# Nanobody substitutions against a Halobacteriovorax heavy-metal-associated domain-containing protein

Target sequence: MKKIILLLTFLISVSIQADNTVTKDYYVKGMTCGGCILGVKVALKKAEGVQFLDQNVSVGIARIKFNEKQYNGEETDCNASRAIEKYTEYKVFLDKAHKKLACNQL

Starting nanobody, numbered sequentially along the chain: QVQLQESGGGLVQAGGSLRLSCAASGSISNIEEMGWYRQAPGKQREFVAISEGGDFFSAGSVKGRFTISRDNAKNTVYLQMNSLEPEDTAVYYCNVEDSGRDYWGQGTQVTVSA

Predicted complex (target, then binder):
């Protein structure tokens, strides 16, 4: 009973996200200036394999809104991370503490 | 419609310098971004430098060598390219974002010989 209710609640939450939009927070280490924010914005705007509805970039964080067709999990996270790193040389993380890289590729 | 005119490309030896210019004209509303992109043979177009709201940013591959600047009174953006290397050989495109719409120049060839 309790396990079934928890699974149903989880499925409802996933359905809501998959229904319209997914919001991802990318934590960008070293991003401390106005020009750096512009660099991250442009990197994401021009990234291969990254399309999104909206971006909100501020010091240390890029918040990206995707529809369900634009977000492909780790593949999208890696494409966003590679684009940011390529143009800005900043490393990109999935967590505030900078312990989990957005892309674990070589 | 915004029209873009690039100039300043050409042939230069490695270690040399060029300055590119791009003037925007036509039905200008509100220029938000002006920048430079390049496309080398057989490669995808890549970002070089951008100006927005008094801020400037150059891609890591050209940082310290290329400097973007802008004359808002003339709606003109410049790219000063120093310490040029053969891998900088590409067609350089001006890009302007005016009221949410992107406009692209025709491109100017930059060729850096060894």
């Amino acid at each position: 009973m309790k396990k079934i209710i928890l699974l149903l609640t989880f499925l409802i939450s996933v359905s809501i996200q998959a229904d319209n939009t997914v919001t991802k927070d990318y934590y960008v280490k070293g991003m401390t200036c106005g020009g750096c924010i512009l660099g991250v914005k442009v990197a994401l705007k021009k990234a291969e394999g990254v399309q999104f509805l909206d971006q909100n970039v501020s010091v240390g964080i890029a918040r990206i809104k995707f529809n369900e067709k634009q977000y492909n999990g780790e593949e999208t996270d890696c494409n966003a991370s590679r684009a940011i790193e390529k143009y800005t040389e900043y490393k990109v993380f999935l967590d505030k503490a900078h312990k989990k890289l957005a892309c674990n590729q070589l | 419609q915004v029209q873009l005119q690039e100039s300043g490309g050409g042939l230069v030896q490695a270690g040399g310098s060029l300055r590119l210019s791009c003037a925007a004209s036509g039905s200008i509303s509100n220029i938000e971004e002006m920048g430079w992109y390049r496309q080398a043979p057989g490669k995808q177009r890549e970002f070089v430098a951008i100006s927005e709201g008094g801020d400037f940013f150059s891609a890591g591959s050209v940082k310290g060598r290329f400097t973007i600047s802008r004359d808002n009174a003339k709606n003109t953006v410049y790219l000063q390219m120093n310490s040029l290397e053969p891998e900088d050989t590409a067609v350089y495109y001006c890009n302007v974002e005016d009221s949410g719409r992107d406009y692209w120049g025709q491109g100017t060839q930059v060729t850096v010989s060894a």

All structures and binding outcomes below are computational predictions rather than measurements.

## 1. E33W

For the E33W variant, in CDR1, we expect stronger binding than for the starting design. Glutamate forms a salt bridge with target K45, whereas tryptophan lies against target V42, K45 and K46, probably covering the valine and the aliphatic lysine stems. Elsewhere, binder Y37 and N95 gain hydrogen bonds to target Y87 and K46, respectively. Binder E52 gains a salt bridge with target K41, while binder F47 leaves V42. This variant becomes the working design.

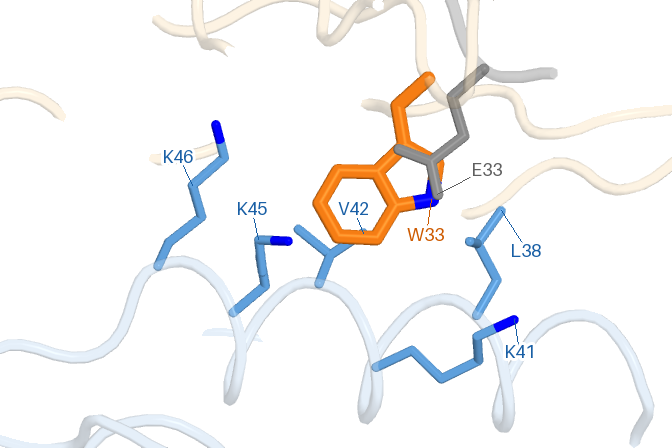
E33W near target V42, K45 and K46, with the old side chain in gray, the new one in orange and target residues in blue. Each close-up shows one of several predicted models, with close polar atoms joined by dashes; the description keeps to bonds found in a majority of the models.

## 2. F57V

In the modelled complex, the F57V variant binds far less favorably than the working design. The CDR2 phenylalanine covers target G35, C36, L38, G39 and T88, where the glycines leave room for a flat ring near the helix backbone. Valine is probably too short to fill this space, although the variant cannot be positioned reliably. F57 stays.

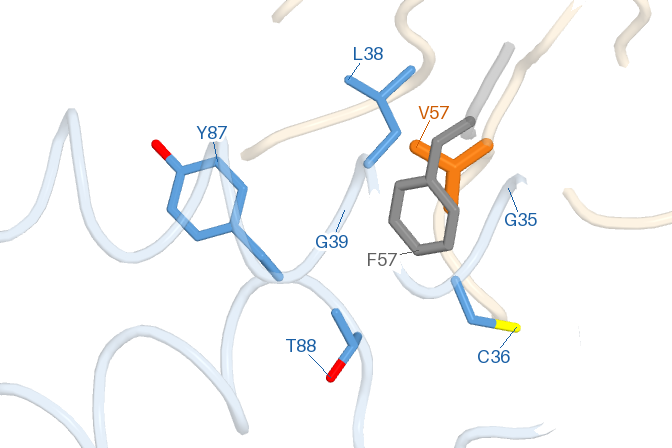
F57V beside target G35, C36, L38, G39 and T88.

## 3. W33Q

With W33Q, predicted binding is sharply diminished. Glutamine only grazes target V42 and K45, and the links from binder E52 to target K41 and from binder N95 to target K46 disappear. Having neither tryptophan's broad surface nor glutamate's charge, it seems to offer this patch little. W33 is retained.

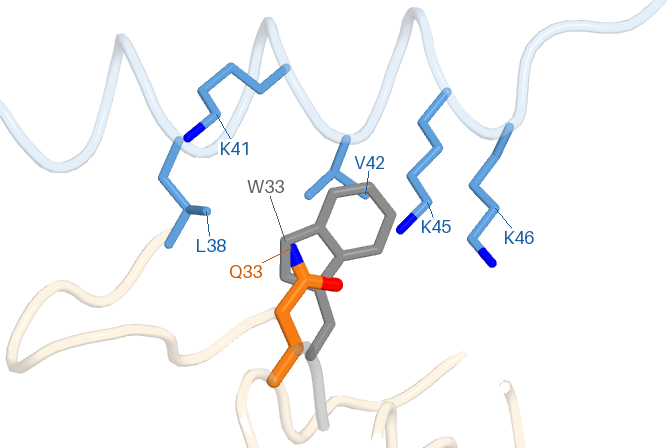
W33Q beside target V42, K45 and K46.

## 4. N95R

Set against the working design, the N95R variant is predicted to bind much more weakly. N95, at the base of CDR3, hydrogen-bonds to target K46. Arginine would bring bulk and a like charge toward that lysine, a plausible penalty, but no dependable bound structure emerges to confirm it. The substitution is dropped.

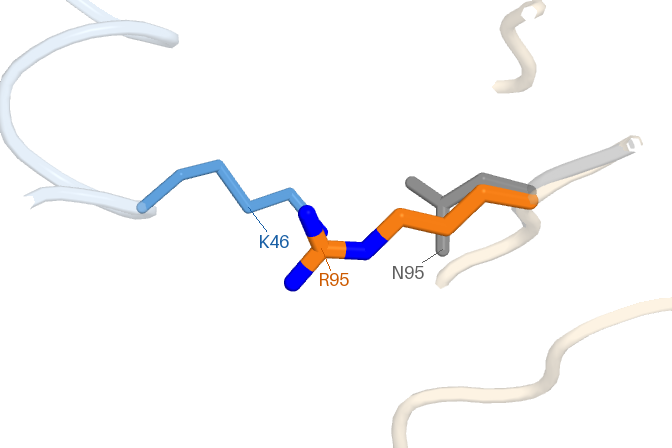
N95R near target K46, with the variant laid onto the earlier design's pose.

## 5. I50V

The computed binding outcome for I50V, relative to the working design, is a gain. Both side chains at this CDR2 position contact target L38 and V42, and binder W33 loses its contact with target K46. One fewer carbon may ease the fit against the helix, but the contacts do not explain the improvement. I50V joins the working design.

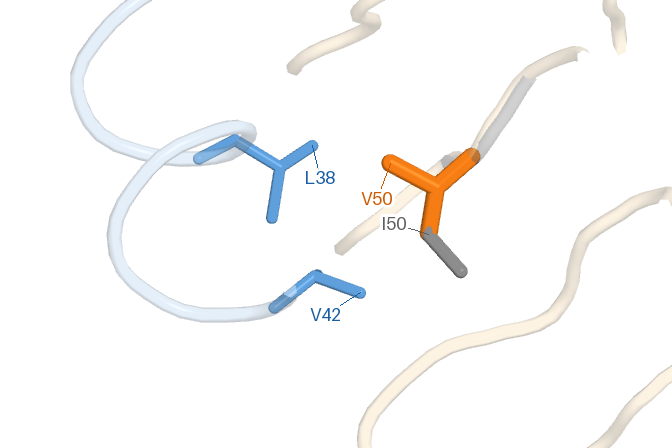
I50V beside target L38 and V42.

## 6. F57E

We expect the F57E variant to bind far more weakly than the working design. The ring now rests on target G35, C36, G39 and T88, and with glutamate the binding mode becomes uncertain. This uncharged patch probably offers little compensation for stripping water from a carboxylate. F57 is kept.

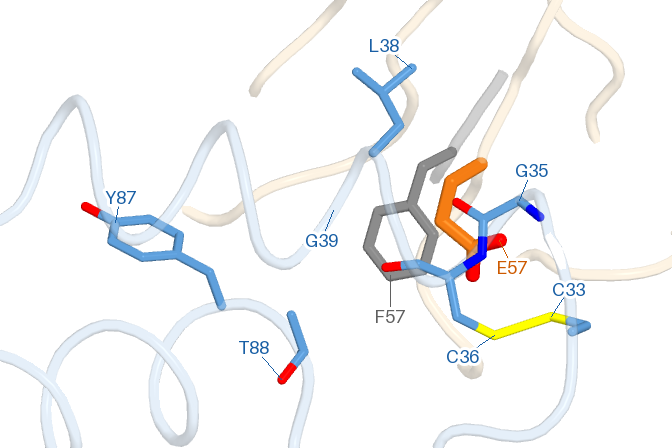
F57E beside target G35, C36, G39 and T88.

## 7. F57Y

In the modelled complex, the F57Y variant binds less favorably than the working design. Tyrosine keeps phenylalanine's contacts with target G35, C36, G39 and T88 and adds L38, so lost contact does not account for the decline. Its hydroxyl may be poorly accommodated. The working design is unchanged.

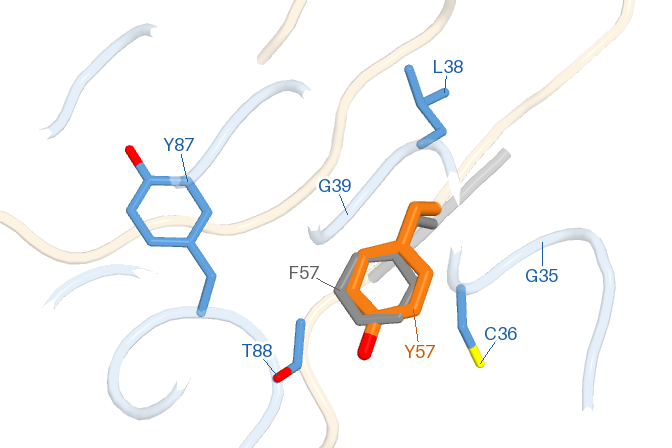
F57Y beside target G35, C36, L38, G39 and T88.

## 8. D102Y

With D102Y, predicted binding is greatly diminished. The CDR3 aspartate forms a salt bridge with target K46, which neutral tyrosine cannot reproduce. Losing that charge pair is a likely cause, though the variant's placement is too uncertain to interpret. D102 stays.

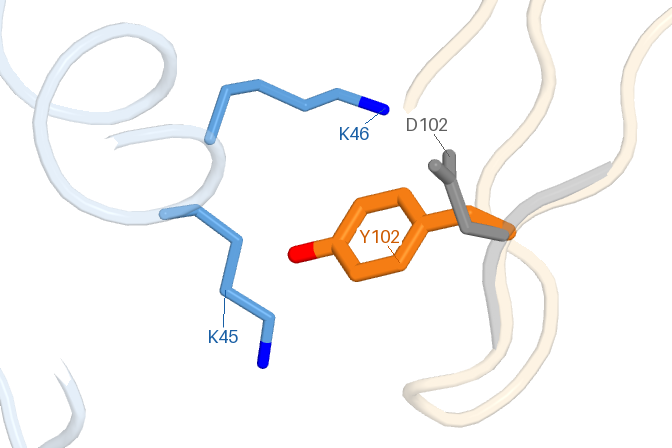
D102Y near target K45 and K46, with the variant laid onto the earlier design's pose.

## 9. F56L

Compared with the working design, the F56L variant is predicted to be far inferior in binding. Both residues only brush target G35 and L38, so direct contacts leave the loss unexplained. The ring may instead support the CDR2 conformation that presents neighboring F57. F56 is retained.

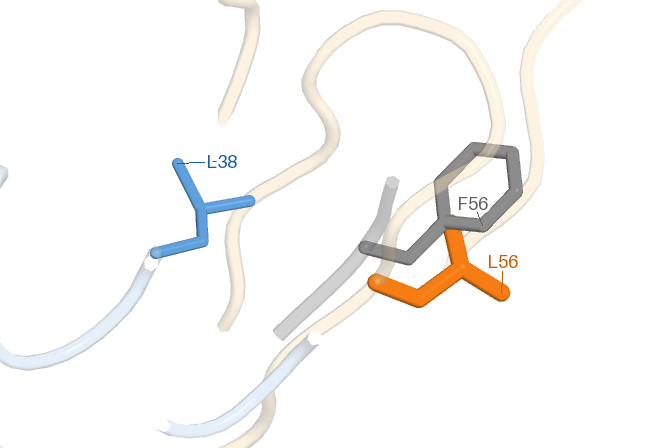
F56L near target L38.

## 10. F57L

The computed binding outcome for F57L is a large loss relative to the working design. Where phenylalanine sits firmly on target G35, C36, G39 and T88, leucine merely skims G35, L38, G39 and Y87. Binder D55 gains contact with target G34, but binder Y37 no longer rests against target Y87. Hydrophobicity alone appears insufficient without the flat ring, and F57 remains.

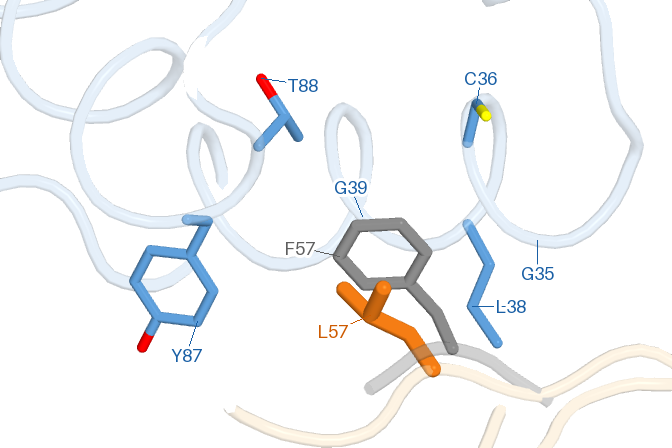
F57L beside target G35, L38, G39 and Y87.

## 11. E52D

For the E52D variant, we expect stronger binding than for the working design. The shorter CDR2 side chain keeps its contact with target L38 but gives up the salt bridge with target K41. Meanwhile, binder D55 meets target G34, and binder G100 gains a backbone hydrogen bond to target K45. A small reseating of the loops may outweigh the lost charge pair. E52D is carried forward.

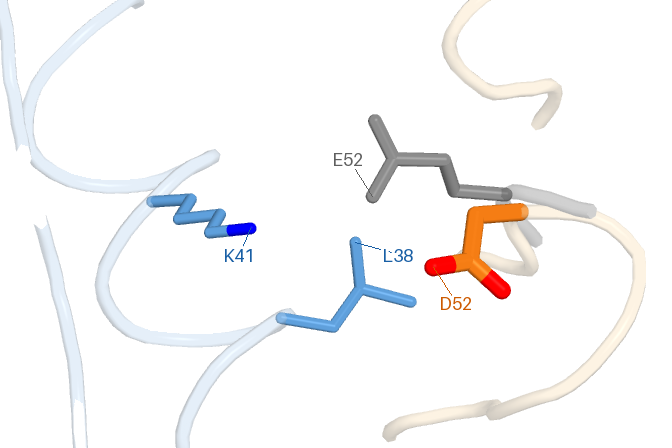
E52D beside target L38 and K41.

## 12. D55F

In the modelled complex, the D55F variant binds about as favorably as the working design. The CDR2 aspartate contacts target G34 and G35, at the start of a helix, while phenylalanine contacts only G34. Neither the charge nor the added hydrophobic surface seems decisive here. D55 stays.

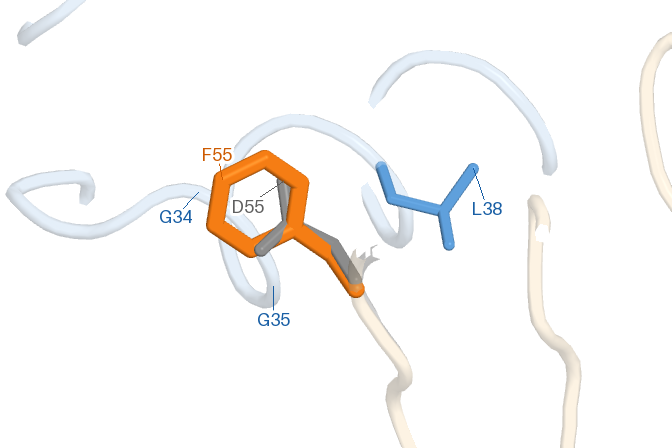
D55F beside target G34 and G35.

## 13. R101E

With R101E, predicted binding is essentially preserved. Neither side chain at this CDR3 position makes persistent contact with the target. Reversing the charge brings no evident benefit despite the target's lysines, which suggests that an acid must be placed to pair with them. R101 is kept.

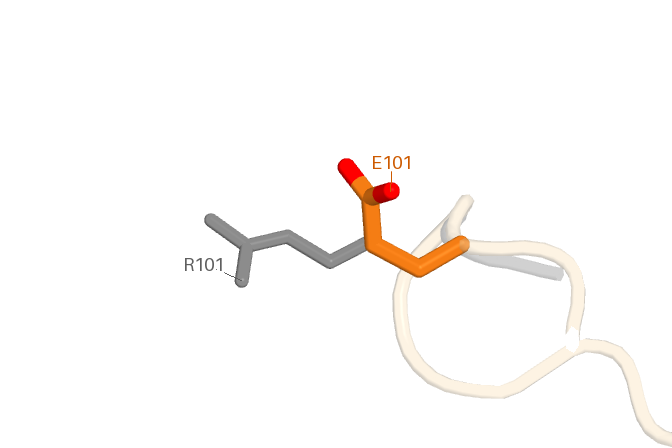
R101E, with no target residue close enough to be drawn.

## 14. V50F

Set against the working design, the V50F variant is predicted to bind more weakly. Valine touches target L38 and V42, but phenylalanine retains only V42, while binder F57 gains contact with target Y87. Together with the comparison between isoleucine and valine, this suggests a tight space suited to a compact side chain. V50 remains.

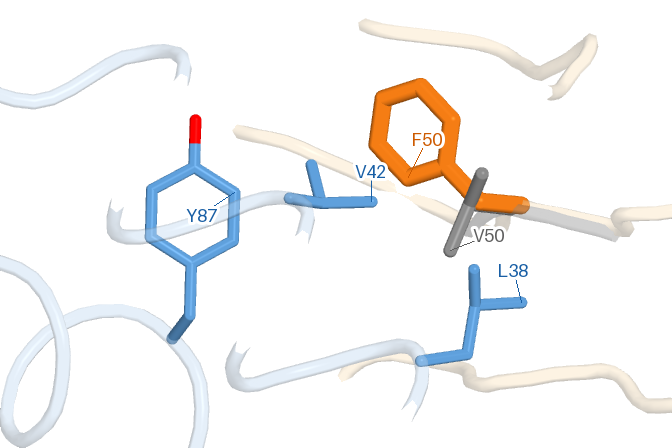
V50F beside target L38, V42 and Y87.

## 15. D55Y

The computed binding outcome for D55Y, relative to the working design, is a wash. Tyrosine contacts target G34 and G35, just as aspartate does. As with phenylalanine, the ring gives no clear advantage, consistent with a tolerant position at the interface edge. D55 is retained.

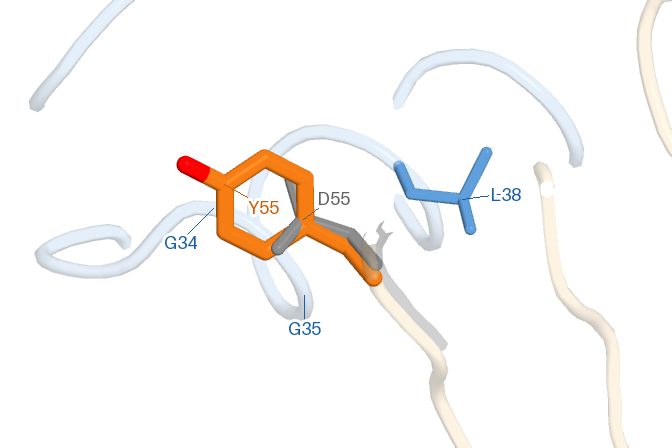
D55Y beside target G34 and G35.

## 16. N95R

For N95R, now in a background containing V50 and D52, we again expect much weaker binding than for the working design. Arginine replaces the asparagine that hydrogen-bonds to target K46, and again no reliable complex is obtained. The recurrence supports a local conflict of charge or size. N95 stays.

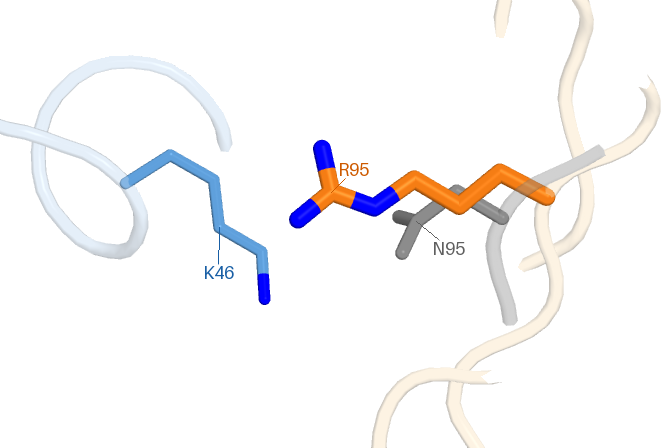
N95R near target K46.

## Final design and target preferences

The best design is E33W/I50V/E52D. It is predicted to bind far better than the starting nanobody, and its interface is modelled with confidence.

Final sequence: QVQLQESGGGLVQAGGSLRLSCAASGSISNIEWMGWYRQAPGKQREFVAVSDGGDFFSAGSVKGRFTISRDNAKNTVYLQMNSLEPEDTAVYYCNVEDSGRDYWGQGTQVTVSA

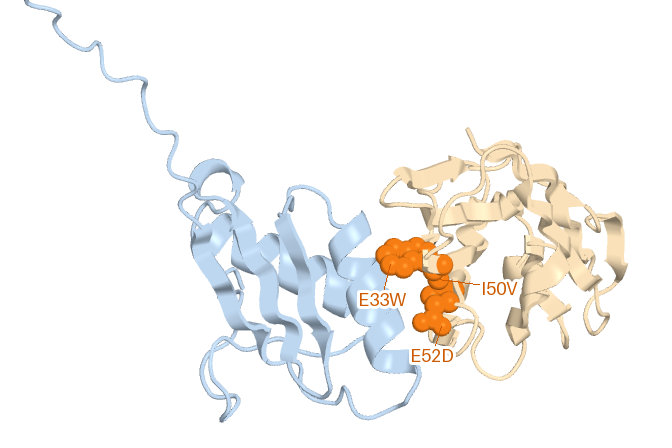
The final complex, with the target in pale blue, the binder in pale orange and the E33W/I50V/E52D side chains as orange spheres.

The predictions favor close nonpolar coverage of the target helix running from G35 to K46. Binder position 57 needs a flat, nonpolar ring over target G35, C36, G39 and T88, with phenylalanine preferred to tyrosine and strongly preferred to valine, leucine or glutamate. Binder position 33 favors tryptophan across target V42 and K45, while position 50 favors compact valine against target L38 and V42. Binder F56 is worth preserving despite its marginal contact. Framework residues Y37 and F47 engage target Y87, although neither is tested by substitution.

Around the target lysines, the models favor well-placed acids and hydrogen-bond partners. Binder D102 and N95 engage target K46, and the untested binder E97 and G100 engage target K45. The salt bridge to target K41 appears dispensable, since aspartate is preferred at binder position 52, and binder positions 55 and 101 tolerate the replacements tried. The predictions argue against removing the rings at binder positions 33, 56 and 57, adding bulk at 50, replacing the acid at 102 with tyrosine, or placing arginine at 95 near target K46.